Q: The target is a LuxR family transcriptional regulator from Plesiomonas shigelloides.

Target sequence: MILQDLRDLLQKHGRMTRKDLARQLNSSEDGVDAMLQVWMRKGRVSKDEQKVCGGSCCGAAQEVYYRWLDAQGIALVVRH

Starting nanobody, numbered sequentially: QWQLVESGGGLVQAGGSLRLSCTASGFTFSLLIMGWYRQTAGNEREWVAYILIGGEIAYADSVKGRFTISRDNAKNTVYLQMNSLKPEDTAVYYCAAIDPDSYASFDGLEYYWGQGTPVTVSS

The predicted pose of the binder on its target:
């Protein structure tokens, strides 16, 4: 099941680029974005968009990462 | 009591088209993620397409550009338009529904499956 495969990959690696997720699942980056909204809605995945500003212009290049939120992260939020 | 009923399968020649339908009952359809899987004998079910609650769509690479998923919430129905069919598309096609809010478990997803509709693409 592709939604569980996404979960399992992110649980295994902690954090992956959108590009790497798409490559490993034989899907597009747009497809990965769409499917991971399921896990983001459940509070189990976070999306991080990093602007790549290698010393000059920003705004054209972005690196998108997805990260699995572990039980400790969820527990820390609940404690507060 | 819920039901998922697929229709539209059959025999078609390569290069042809079919439209699959799946009608859901016993759900709040607008709150479901809907999708299609397919399965050949002796293999695991292969994901084909999803359409999310907000209308976002994802396709497997093998069908992108040839298949189109859509939904009609007023009719509780999801569709799969299959164009430019190839013999390798021959499979039993299953409607899948996912209720993202039905779990007691935070890390799980509840899947509901139809009975499947066979599709055969001859050369």
């Amino acid at each position: 099941m592709i939604l569980q495969d996404l979960r399992d990959l992110l649980q295994k690696h902690g954090r992956m680029t959108r590009k790497d997720l798409a490559r490993q699942l034989n899907s597009s980056e747009d497809g990965v974005d769409a499917m991971l909204q399921v896990w983001m809605r459940k509070g189990r995945v976070s999306k991080d968009e990093q602007k790549v500003c290698g010393g000059s212009c920003c705004g054209a290049a972005q690196e998108v990462y997805y990260r699995w939120l572990d039980a400790q992260g969820i527990a820390l939020v609940v404690r507060h | 009591q819920w039901q998922l009923v697929e229709s539209g399968g059959g025999l078609v020649q390569a290069g042809g088209s079919l439209r699959l339908s799946c009608t859901a009952s016993g759900f709040t359809f607008s709150l479901l993620i809907m999708g299609w899987y397919r399965q050949t004998a002796g293999n695991e079910r292969e994901w084909v397409a999803y359409i999310l609650i907000g209308g976002e769509i994802a396709y497997a690479d093998s069908v992108k550009g040839r298949f189109t998923i859509s939904r009609d919430n007023a009719k509780n129905t999801v569709y799969l338009q299959m164009n430019s069919l190839k013999p390798e598309d021959t499979a039993v096609y299953y409607c899948a529904a996912i209720d993202p809010d039905s779990y007691a478990s935070f890390d799980g997803l509840e899947y509901y499956w139809g009975q499947g509709t066979p599709v055969t693409v001859s050369s």

A: Every structure and outcome here is a computational prediction, untested by experiment.

Q: What happens with Ile53→Pro in the binder's CDR2 and Phe106→Arg in CDR3?

A: Predicted binding is about the same, so the starting design remains the parent, the base for further swaps. Pro53 loses a faint contact with target Arg41. Arg106 still rests against target Arg44 but gives up the phenylalanine's contact with Ile74.

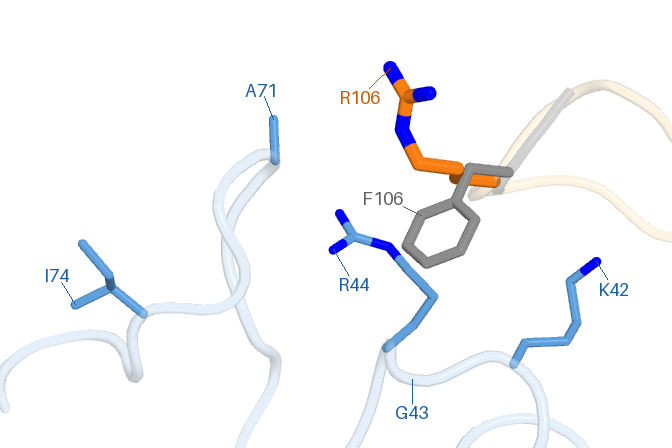
Phe106→Arg near target Arg44 and Ile74, with the old side chain gray, the new one orange and target residues blue. Only one of the repeated predictions is pictured each time, with dashes for its possible hydrogen bonds; a bond that most other predictions lack is treated as absent in the text.

Q: And Phe106→Arg alone?

A: Predicted binding is stronger, and this mutant becomes the parent. Arg106 trades contact with target Ile74 for hydrogen bonds to the backbone of Lys42 and Gly43, which may outweigh the like charge of nearby Arg44. Elsewhere, binder Trp47 and Tyr59 engage target Ser27, while binder Leu109 leaves target Val38. The comparison suggests that Pro53 cancels the benefit.

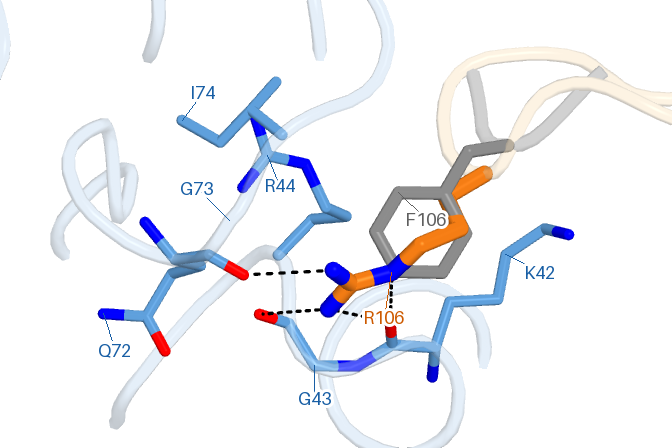
Phe106→Arg beside target Lys42, Gly43 and Arg44.

Q: What about Asp107→Gln in CDR3?

A: It is predicted to diminish binding sharply, so the parent stays. Asp107 forms a salt bridge with target Arg44 and a backbone hydrogen bond to Arg7. With neutral glutamine, the binder cannot be placed reliably, suggesting that the negative charge matters.

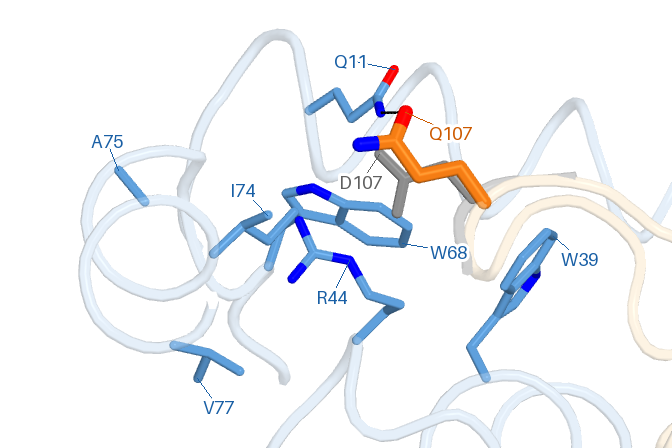
Asp107→Gln near target Trp39, Arg44 and Trp68.

Q: How does Leu52→Ile in CDR2 fare?

A: This swap is predicted to boost binding and is carried forward. Leucine touches target Ala34 and Val38, whereas isoleucine keeps only Ala34. Branching nearer the backbone may suit this helix surface, though the contacts alone do not explain the gain.

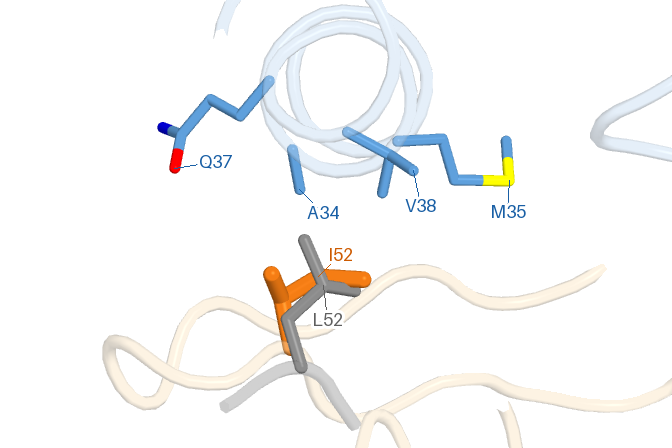
Leu52→Ile beside target Ala34 and Val38.

Q: What does Tyr111→Met in CDR3 do?

A: Predicted binding is far weaker, and tyrosine stays. Tyr111 lies against target Met1 and Gln4 and hydrogen-bonds to Gln4. Methionine offers neither the flat ring nor the hydroxyl, which may be why the mutant has no dependable modelled complex.

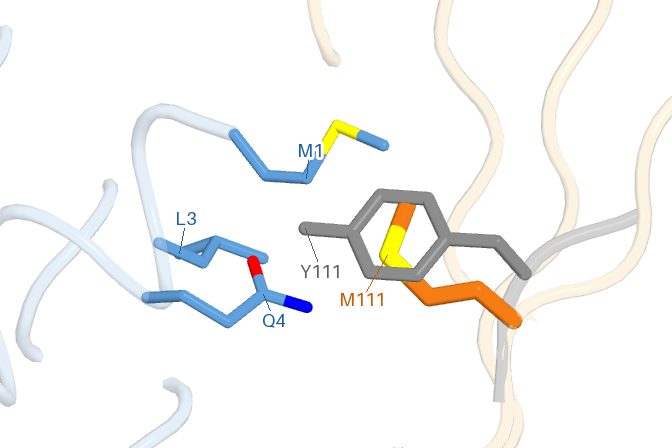
Tyr111→Met near target Met1, Leu3 and Gln4.

Q: And Ile33→Val in CDR1?

A: Predicted binding is stronger, making this the new parent. Isoleucine sits against target Val38, which the shorter valine only grazes. Less bulk might let neighbouring residues settle, but no new contact accounts for the improvement.

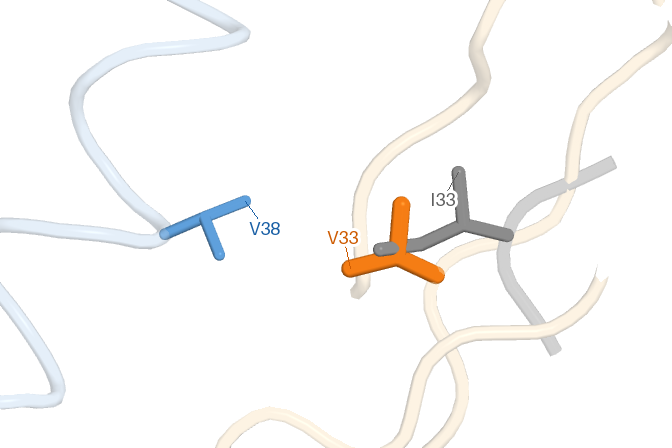
Ile33→Val beside target Val38.

Q: What comes of pairing Tyr50→Thr with Ala58→Asp in CDR2?

A: Together they are predicted to diminish binding greatly, and neither is kept. Tyr50 covers target Ile2, Leu3 and Met35, while Ala58 fits against target Gly31 and Met35. The mutant's placement is uncertain. Lost hydrophobic contact or a charge in a tight nonpolar spot could be responsible, but the pair does not separate them.

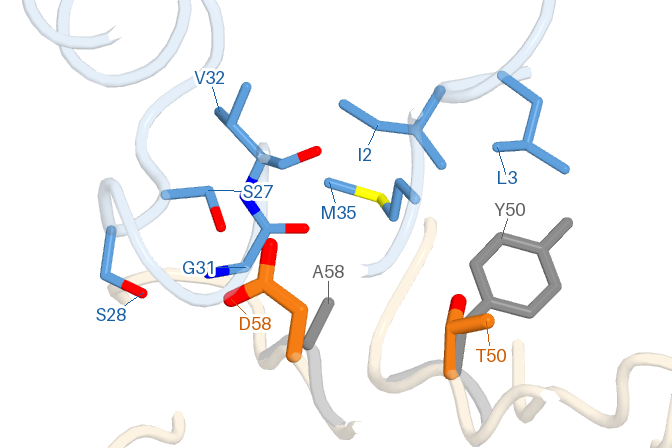
Tyr50→Thr and Ala58→Asp, overlaid on the parent's pose, near target Ile2, Gly31 and Met35.

Q: How about Ile53→Val in CDR2 with Asp107→Ser in CDR3?

A: Predicted binding is much weaker, so the parent stands. There, Ile53 touches target Arg41 and Asp107 pairs with target Arg44, but the mutant finds no convincing fit. Losing the charge would echo the glutamine result, although Val53 may contribute.

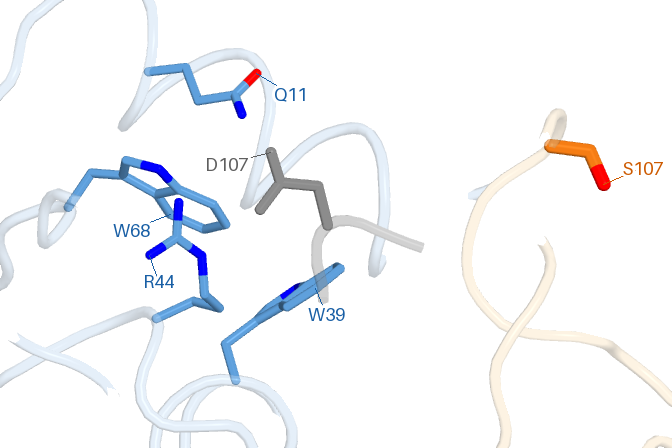
Asp107→Ser, overlaid on the parent's pose, near target Trp39 and Arg44.

Q: What follows from Pro100→Ile in CDR3?

A: Predicted binding hardly changes, and proline is retained. Isoleucine keeps the contact with target Arg41, adding Val38 and a backbone hydrogen bond to Lys42. Meanwhile, binder Asp107 moves its salt bridge from target Arg44 to Arg7, and binder Ile53 leaves target Arg41. Gains and losses appear to balance.

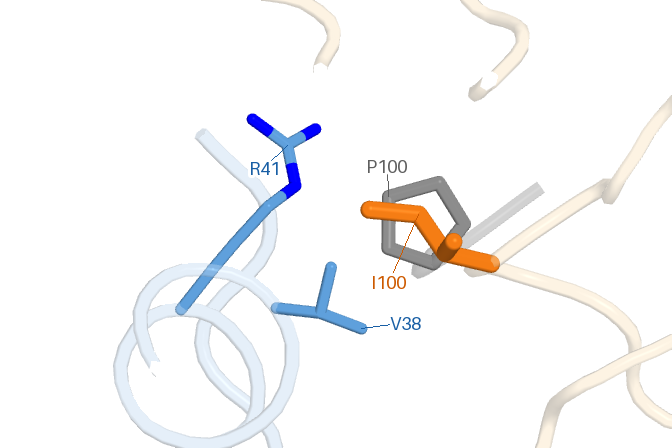
Pro100→Ile beside target Val38 and Arg41.

Q: And Ile52→Lys in CDR2?

A: It is predicted to diminish binding severely and is dropped. Ile52 meets target Ala34, whereas the lysine mutant has no trustworthy pose. A long, charged side chain probably suits that small nonpolar patch poorly.

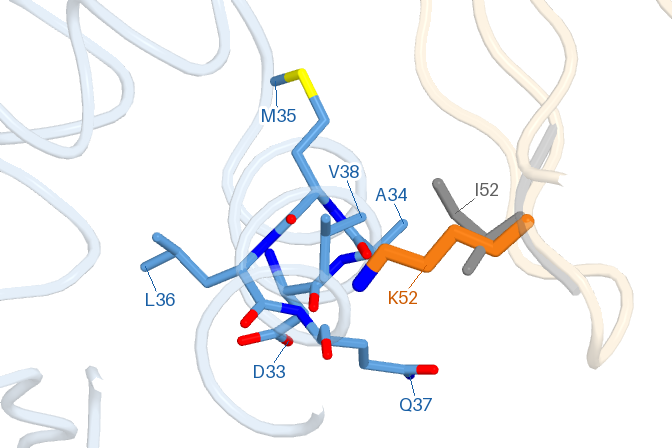
Ile52→Lys, overlaid on the parent's pose, near target Ala34, Gln37 and Val38.

Q: What about Pro100→Met in CDR3?

A: Predicted binding is far weaker, so the parent keeps proline. Like isoleucine, methionine retains target Arg41 and adds Val38 and Lys42, and binder Asp107 again switches arginines. Here binder Asp101 also loses a salt bridge to target Arg41. That may contribute, but such similar contacts leave the large drop mostly unexplained.

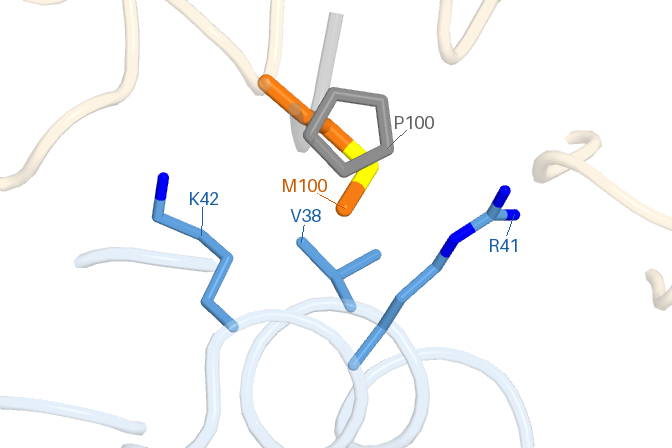
Pro100→Met near target Val38, Arg41 and Lys42.

Q: How do Tyr50→Trp in CDR2 and Asp107→Tyr in CDR3 fare together?

A: This mutant's predicted binding is much weaker, and it is set aside. No reliable complex emerges. Tryptophan may crowd target Ile2, Leu3 and Met35, where Tyr50 sits, and Tyr107 cannot form the salt bridge to target Arg44. Either could be costly.

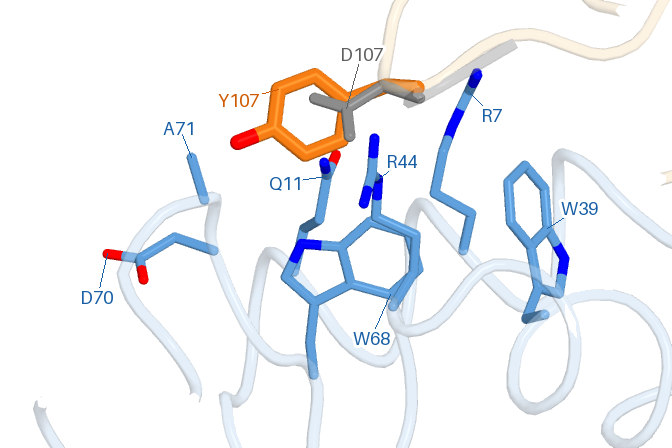
Asp107→Tyr near target Arg7, Trp39 and Arg44.

Q: What about Tyr50→Val with Gly54→Ser, both in CDR2?

A: The pair is predicted to boost binding, and both join the parent. Val50 keeps target Met35 but releases Ile2 and Leu3. Ser54 brushes target Gln37, where glycine has no lasting contact. Binder Tyr37, in the framework, gains a hydrogen bond to the backbone of target Ile2, and binder Ile52 reaches target Gln37, while binder Ile53 and Pro100 leave target Arg41. A smaller residue 50 may let the surfaces resettle, but neither swap can be credited alone.

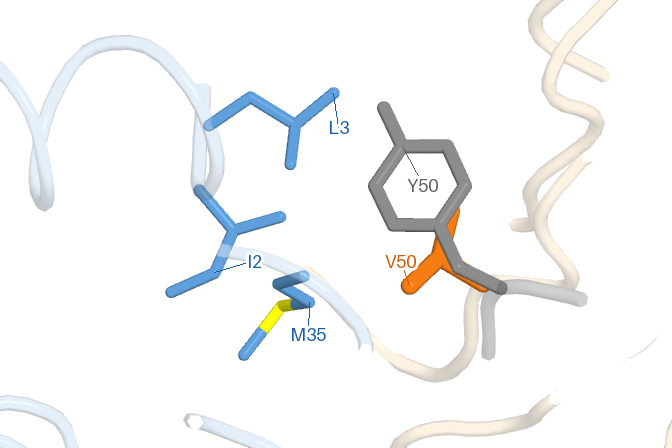
Tyr50→Val beside target Ile2, Leu3 and Met35.

Q: And Tyr59→Asn in CDR2 with Arg106→Tyr in CDR3?

A: Predicted binding holds level, and neither is adopted. Residue 59 keeps its hydrogen bond to target Ser27, presumably because it uses the backbone. In this parent Arg106 simply leans on target Arg44; tyrosine does too, and also touches target Ile74 and hydrogen-bonds to its backbone. Binder Lys64 loses its hydrogen bond to target Ser28, perhaps offsetting that gain.

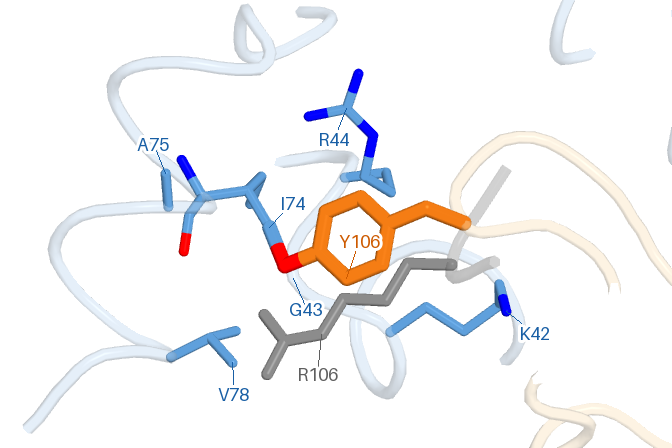
Arg106→Tyr near target Arg44 and Ile74.

Q: What does Leu109→Lys in CDR3 do?

A: It is predicted to diminish binding greatly, so leucine stays. Leu109 nestles among target Leu3, Trp39 and Lys42, while lysine makes no stable contact. The binder shifts, losing contacts with target Ala34 and Ser27 as its Val33 and Ile98 meet target Leu3. This largely hydrophobic site seems to reject a positive charge.

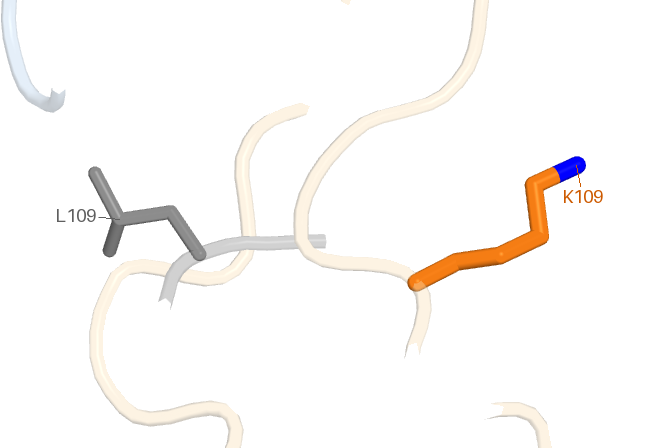
Leu109→Lys, with the parent overlaid on the new pose and no target residue near enough to draw.

Q: How about Ser105→Asp in CDR3?

A: Predicted binding is essentially unchanged, and the parent stays. Serine's backbone hydrogen bond to target Lys42 gives way to a glancing contact, and aspartate forms no salt bridge despite the opposite charges.

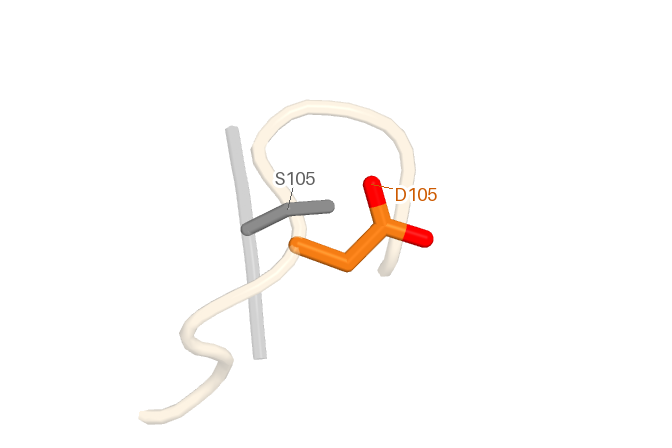
Ser105→Asp, with no target residue near enough to draw.

Q: Which design ranks highest overall?

A: The one carrying Ile33→Val, Tyr50→Val, Leu52→Ile, Gly54→Ser and Phe106→Arg. Its predicted binding is far stronger than the starting design's, and its interface is modelled with confidence.

Its sequence: QWQLVESGGGLVQAGGSLRLSCTASGFTFSLLVMGWYRQTAGNEREWVAVIIISGEIAYADSVKGRFTISRDNAKNTVYLQMNSLKPEDTAVYYCAAIDPDSYASRDGLEYYWGQGTPVTVSS

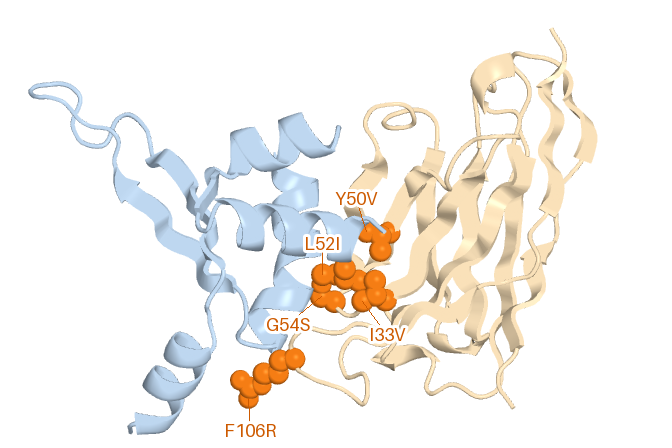
The whole final complex, with the target pale blue, the binder pale orange and the swapped side chains as orange spheres.

Q: What does this target want from a binder?

A: The predictions favor a CDR3 with a negative charge at 107 near target Arg44 and Arg7, hydrophobic leucine at 109 against target Leu3 and Trp39, and tyrosine at 111 over target Met1 and Gln4. The loop's backbone hydrogen-bonds to target Lys42. At binder position 106, arginine is preferred to phenylalanine, and tyrosine appears tolerated.

Along the target helix from Gly31 to Val38, they favor compact nonpolar binder residues: Val33, Ile52, Ala58 and Val50, the last assessed only alongside Ser54. Framework aromatics Tyr37, Trp47 and Trp113 cover target Met1, Ile2 and Met35, though no swap tests them.

They disfavor lysine at binder positions 52 or 109, methionine at 100 or 111, Thr50 combined with Asp58, and removing the charge at 107. Extra contacts alone do not ensure stronger predicted binding.